The starting design is a 68-residue minibinder that lays two helices against HxlR, a putative HTH-type transcriptional activator from Lactobacillaceae.

Target sequence: MTDIIRKDVKDRLENGDYSCSKELTLSMFSGKWKIVVLFHLGTDGPYRFNELMRLLPRVTHKVLTNQLREMVEDGLISREVITDSRVKVTYRITDRGRSLMPILNQMYEWGEKRIKELQITLQINVNPVEEIKGDELR

Starting binder: MTALEAFLQELEDIKKITLNELDMAEKIPKLSDEDKKRFAATMKDDYEEAVAEAFERFKAAYKKELAQ

The predicted pose of the binder on its target:
Amino acid sequence: MTDIIRKDVKDRLENGDYSCSKELTLSMFSGKWKIVVLFHLGTDGPYRFNELMRLLPRVTHKVLTNQLREMVEDGLISREVITDSRVKVTYRITDRGRSLMPILNQMYEWGEKRIKELQITLQINVNPVEEIKGDELR
Amino acid sequence: MTALEAFLQELEDIKKITLNELDMAEKIPKLSDEDKKRFAATMKDDYEEAVAEAFERFKAAYKKELAQ
């Protein structure tokens, strides 16, 4: 069975350009939107492109297209052509992409705890978390 | 960038994505000619939906621009 990864990631691995395995893992989330896309697709996907645009209210069509292409090339999501009553394209999380969800959940939990600490120690008011678009992992 | 300029850029992006999707579908070996026509119909609907949503964003942005 042939595995799937972006060419630039493959080239970096072959050239020894990653200093440790964590660097490879972080490269899978590179880009502002990949984490948020993974959470949406893992929670209640699959979704069409226009549906993802609605879920990510500040993303541009160009940026989302590029992010989805990279995620497909990394094997984290699949672009599926559905031929039922309509012929359409949807995006679905793969088993490999789903294996990252526990890690993303731990990142979210750490962030929430840190936000609460900062509210107390800096005596700041933080607007409801749902107003923090783009970095929100719910 | 003005609300109009942003809207026109958004329309160009929607067009490019739509044409790319149609081009990619032509390259799928297992997709029949009939399925390619059905896909094109889907892409037309998706294009119209995206344009309508872009226009709503334009109206909101233009209203803000006038309030300044």

On binder helix 1, E10, I14 and I17 gather around target H61, and E21 pairs with target R79. On helix 2, F39 and T42 rest on the target strand V87–V89, while D45, D46, E49 and E53 face target arginines R86, R48 and R54. All structures and outcomes here are computed, and no experiment supports any statement about binding. Each round edits the incumbent, the best design so far.

## Round 1: I17F

Problem: Binder I17 lies against target F49 and H61. What does an aromatic ring do here?

Solution: Predicted affinity rises sharply, and I17F is carried forward. F17 contacts target F49, and its broad ring probably covers that aromatic neighbor better than isoleucine does.

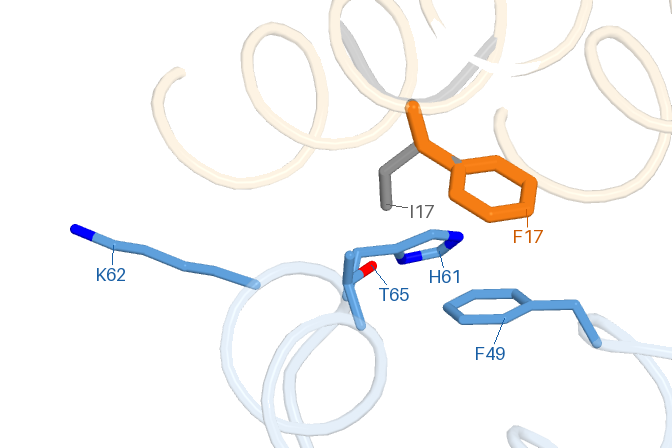
I17F near target F49 and H61, with the old side chain gray, the new one orange and target residues blue. In every panel, a dashed line is a polar contact in that particular model; the text follows the consensus of the predictions, so the two can differ.

## Round 2: D13N, K16E

Problem: On helix 1, D13 only grazes target H61 and K62, and K16 has no lasting partner. Can editing them matter?

Solution: The pair is predicted to be advantageous and joins the incumbent. N13 meets target K62, E16 stays free, and binder E10 adds contact with target T60 and hydrogen bonds to H61. Helix 1 may sit better, though neither edit can be credited alone.

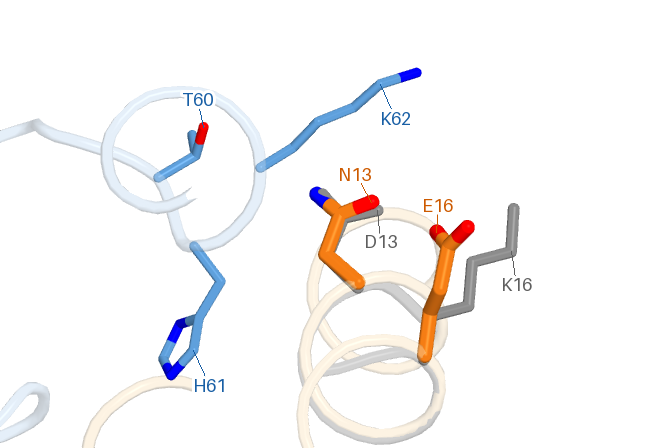
D13N and K16E beside target T60, H61 and K62.

## Round 3: E10D

Problem: Binder E10 touches target T60 and hydrogen-bonds to H61. Does a shorter acid serve?

Solution: Predicted affinity falls, so E10 stays. D10 keeps no steady contact, presumably because it lacks the reach.

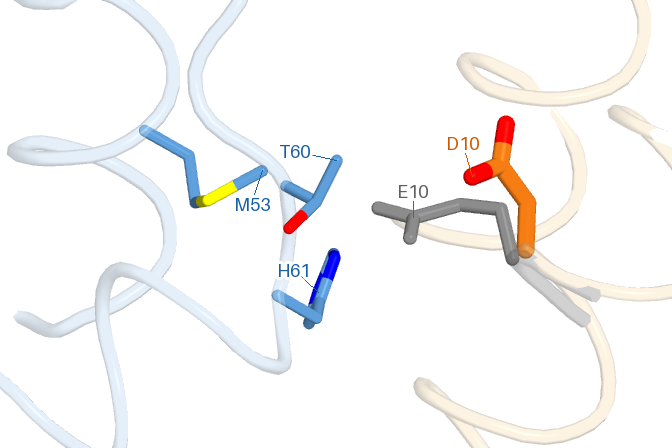
E10D with target M53, T60 and H61.

## Round 4: T42H, E53Q

Problem: Binder T42 hydrogen-bonds to target R86 and the V87 backbone and touches K88; binder E53 pairs with target R54. How do histidine and glutamine compare?

Solution: They bring a large predicted loss and are dropped. H42 retains only K88, Q53 scarcely reaches the target, and binder E10 loses its hydrogen bonds. Lost polar pairing at either site could be responsible.

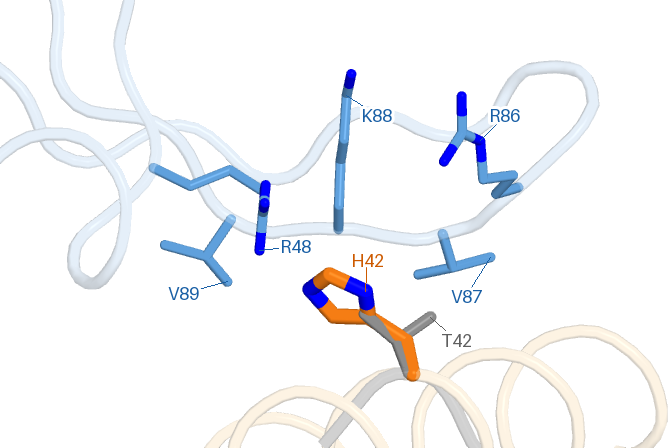
T42H among target R86, V87 and K88.

## Round 5: E10D, R38A, D46S

Problem: Binder E10 holds target H61, R38 hydrogen-bonds to the target backbone at D84 and S85, and D46 engages target R48 and N50. What if all three shrink?

Solution: The combination is predicted to be severely damaging, and the incumbent stands. No reliable binding arrangement emerges, perhaps because several polar anchors go at once.

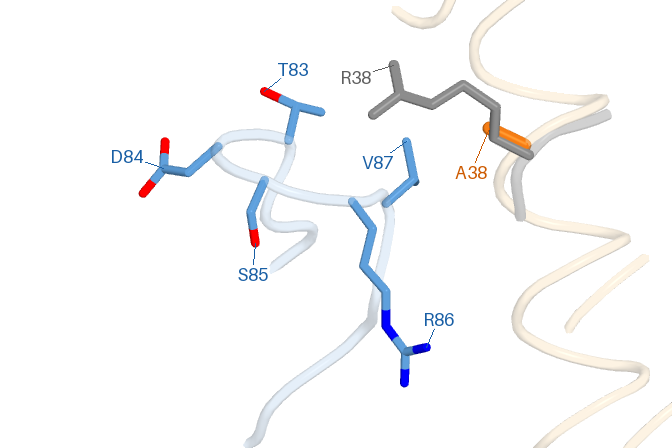
R38A beside target D84, S85 and V87.

## Round 6: F39Q, T42W

Problem: Binder F39 covers target V87, K88 and V89, and T42 hydrogen-bonds to that strand. What happens with an amide at 39 and a large ring at 42?

Solution: Predicted affinity falls steeply, and neither edit is kept. The binder cannot be placed with confidence. Glutamine may give up nonpolar packing, and tryptophan may crowd the strand.

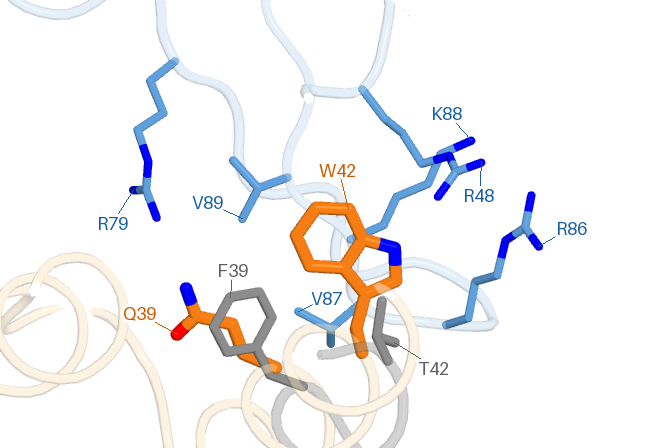
F39Q and T42W along target V87, K88 and V89.

## Round 7: E10S, F39Y

Problem: Binder E10 meets target T60 and H61, while F39 lies on the V87–V89 strand. How does a hydroxyl-bearing residue fare at each?

Solution: The predicted loss is large, leaving the incumbent unchanged. Y39 keeps the strand contacts, but S10 disengages and binder N13 leaves target K62. Loosening helix 1 would fit round 3, although tyrosine may carry its own cost.

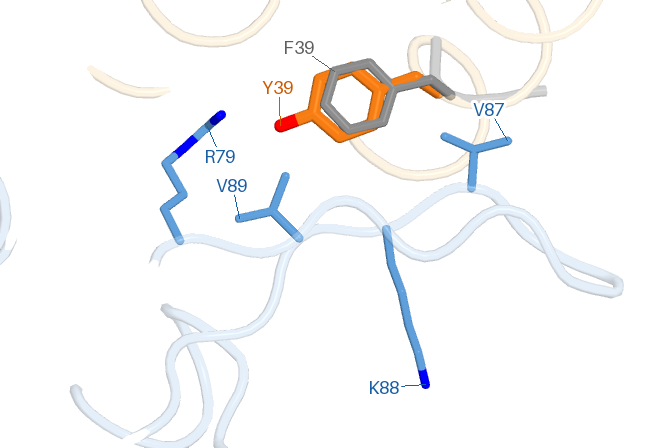
F39Y with target R79, V87, K88 and V89.

## Round 8: E21H, F39I, A50G

Problem: Binder E21 forms a salt bridge with target R79, F39 covers the strand, and A50 brushes target N50 and H61. What follows from changing them together?

Solution: A heavy predicted loss follows, and the edits are discarded. The modelled placement is too uncertain to show contacts. A missing charge, a missing ring and a helix loosened by glycine are all plausible causes.

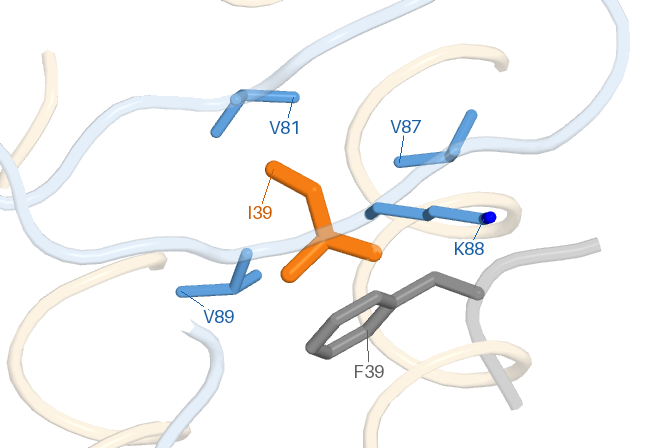
F39I near target V81, V87, K88 and V89.

## Round 9: E21Y, F39Q

Problem: Binder E21 pairs with target R79, and F39 rests on target V87–V89. Can the binder trade a ring at 39 for one at 21?

Solution: The trade is predicted to be very damaging and is not adopted. No dependable complex forms in the prediction. Every variant replacing F39 fares badly, which suggests it matters, but each also carries other edits.

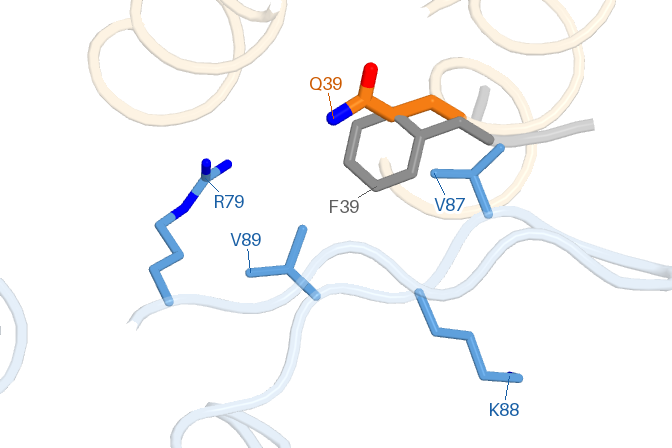
F39Q facing target R79, V87, K88 and V89.

## Round 10: N13D, D35Q, E53Y

Problem: Binder N13 touches target K62, D35 touches target V87, and E53 forms a salt bridge with target R54. What comes of restoring one acid and replacing two others?

Solution: A predicted gain makes this the incumbent. D13 and Q35 keep the same partners, while Y53 lies against target M53 and R54. Binder E56 now pairs with R54, and binder R57 hydrogen-bonds to the target V59 backbone. Binder E49 exchanges R54 for target N50, and E10 and R38 lose some hydrogen bonding. Closer engagement of the far end of helix 2 may explain the gain, but no edit is isolated.

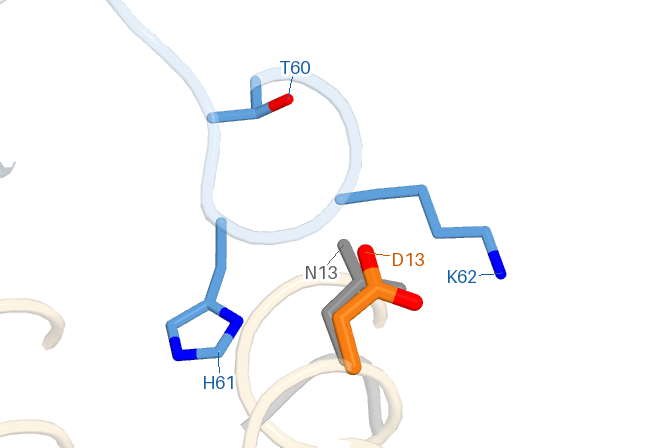
N13D next to target T60, H61 and K62.

## Round 11: E16L

Problem: In this incumbent, E16 forms a salt bridge with target K62. How does leucine fare there?

Solution: It is predicted to be tolerated, with no advantage, so E16 remains. L16 has no stable partner, suggesting that the bridge is worth little, as is common for charges exposed to water.

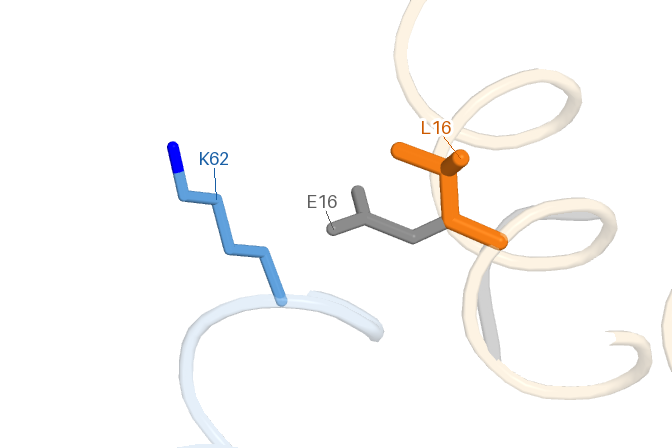
E16L and target K62.

## Round 12: E49L, A50Q

Problem: Binder E49 pairs with target R48 and hydrogen-bonds to N50, which binder A50 only skims. What if the polar side chain moves one position along?

Solution: Predicted affinity falls a long way, and the incumbent holds. Q50 hydrogen-bonds to target N50 and H61, but L49 disengages and binder E10 loses target T60 and H61. The new bonds apparently cannot repay those displaced.

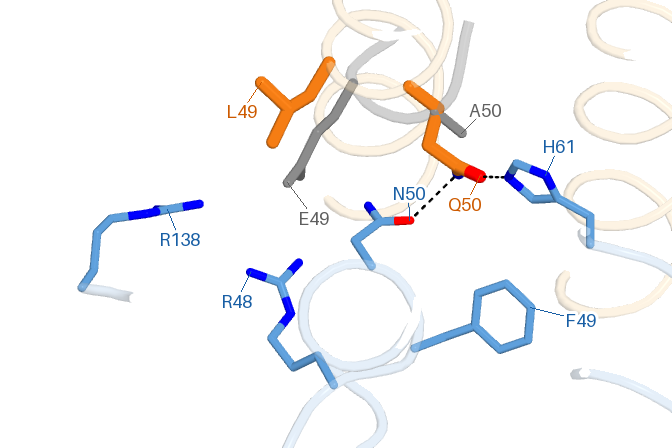
E49L and A50Q among target R48, N50 and H61.

## Round 13: E10H

Problem: Binder E10 touches target T60 and H61 and hydrogen-bonds to the H61 backbone. Can histidine stand in?

Solution: Predicted affinity is about level, and E10 is retained. H10 still contacts H61, while binder D13 and Y53 gain hydrogen bonds to the target backbone at K62 and M53, which may compensate.

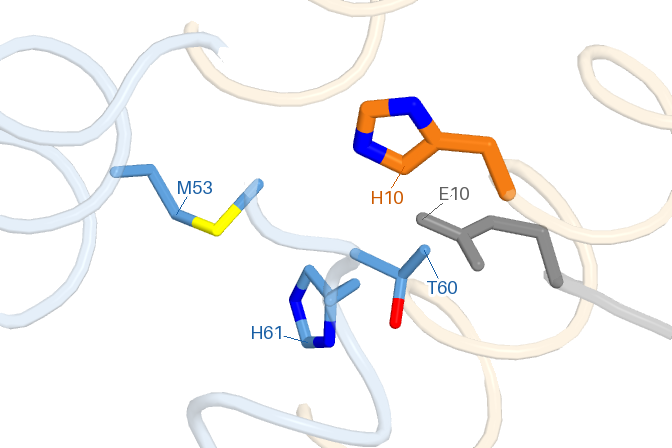
E10H near target M53, T60 and H61.

## Round 14: F17G, D45L, A50G

Problem: Binder F17 sits against target F49 and H61, D45 pairs with target R86, and A50 hardly reaches target N50. What do two glycines and a leucine do?

Solution: They are predicted to be strongly damaging and are set aside. The binder finds no convincing position. Removing the ring, removing a charge and making both helices more flexible could each contribute.

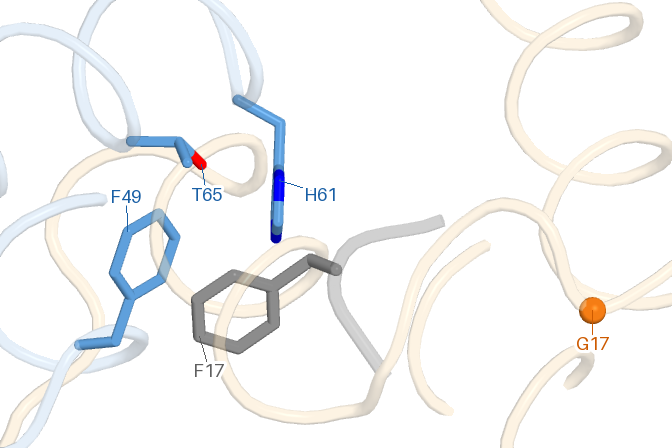
F17G, with the variant laid onto the earlier design's pose, near target F49, H61 and T65.

## Round 15: R38Q

Problem: Binder R38 now leans on target V87. Does its charge matter?

Solution: The edit is predicted to be neutral, so R38 stays. Q38 also contacts V87, suggesting that the carbon stem of either side chain suffices.

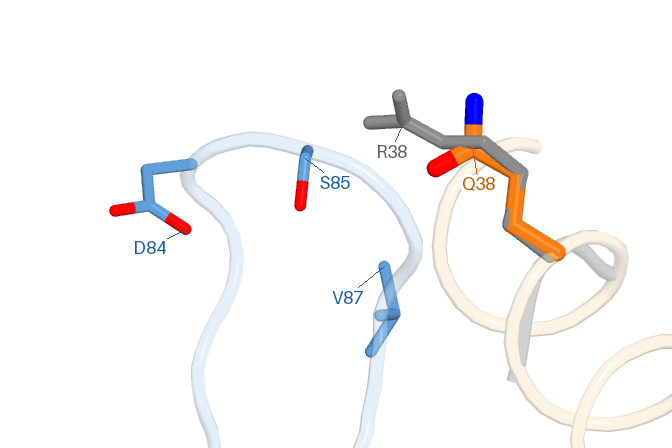
R38Q alongside target D84, S85 and V87.

## Round 16: E16I, D46Y, Y53F

Problem: Binder E16 pairs with target K62, D46 engages target R48 and N50, and Y53 covers target M53 and R54. How does a less polar set perform?

Solution: The result is a large predicted loss, and the incumbent remains. I16 has no steady partner, F53 keeps the tyrosine's contacts, and Y46 meets target N50 and H61 but gives up R48. Binder E10 and D13 also lose contacts. Since position 16 tolerates leucine, D46Y is the likeliest cause, though it is not tested alone.

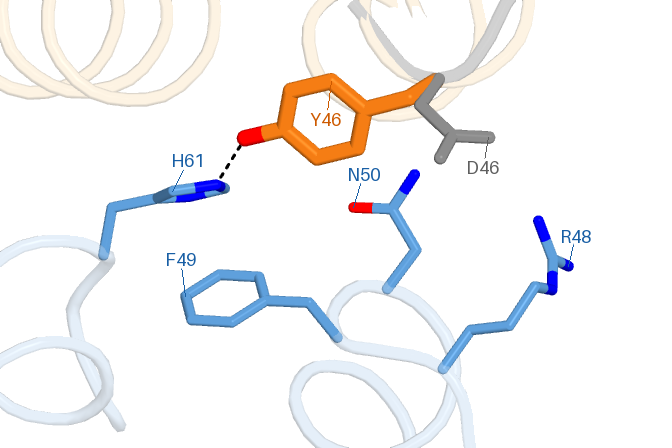
D46Y among target R48, F49, N50 and H61.

## What the target wants

The best design overall comes from round 10 and ranks far above the start in predicted binding. It carries I17F, K16E, D35Q and E53Y, with position 13 back at aspartate.

Final binder: MTALEAFLQELEDIKEFTLNELDMAEKIPKLSDEQKKRFAATMKDDYEEAVAYAFERFKAAYKKELAQ

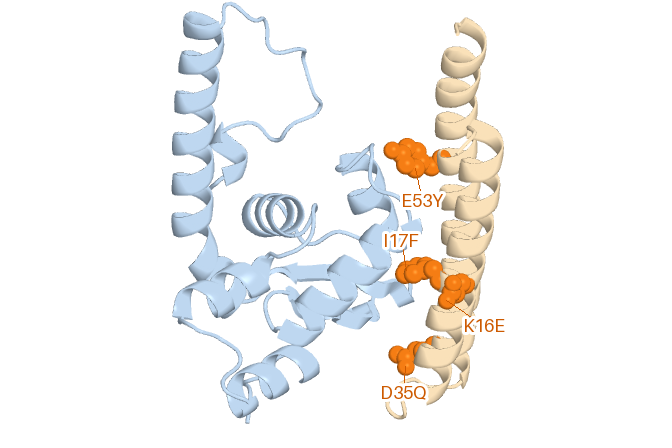
The whole final complex, with the target pale blue, the binder pale orange and side chains that differ from the start as orange spheres.

On helix 1, the predictions most clearly favor phenylalanine at 17, against target F49 and H61. At binder position 10 they favor a side chain that reaches H61: glutamate or histidine serves, while aspartate falls short.

Elsewhere the evidence comes from combined edits. It favors binder F39 and a small hydrogen-bonding T42 on the target's V87–V89 strand, acids at binder positions 21, 45, 46 and 49 facing target R79, R86 and R48, and binder Y53 over target M53 and R54. Binder positions 16 and 38 can each give up their charge at little predicted cost.

The predictions disfavor variants that replace F39, add bulk at 42, strip those acids or put glycine in the helices. They also warn against gaining new contacts near target H61 at the expense of established ones.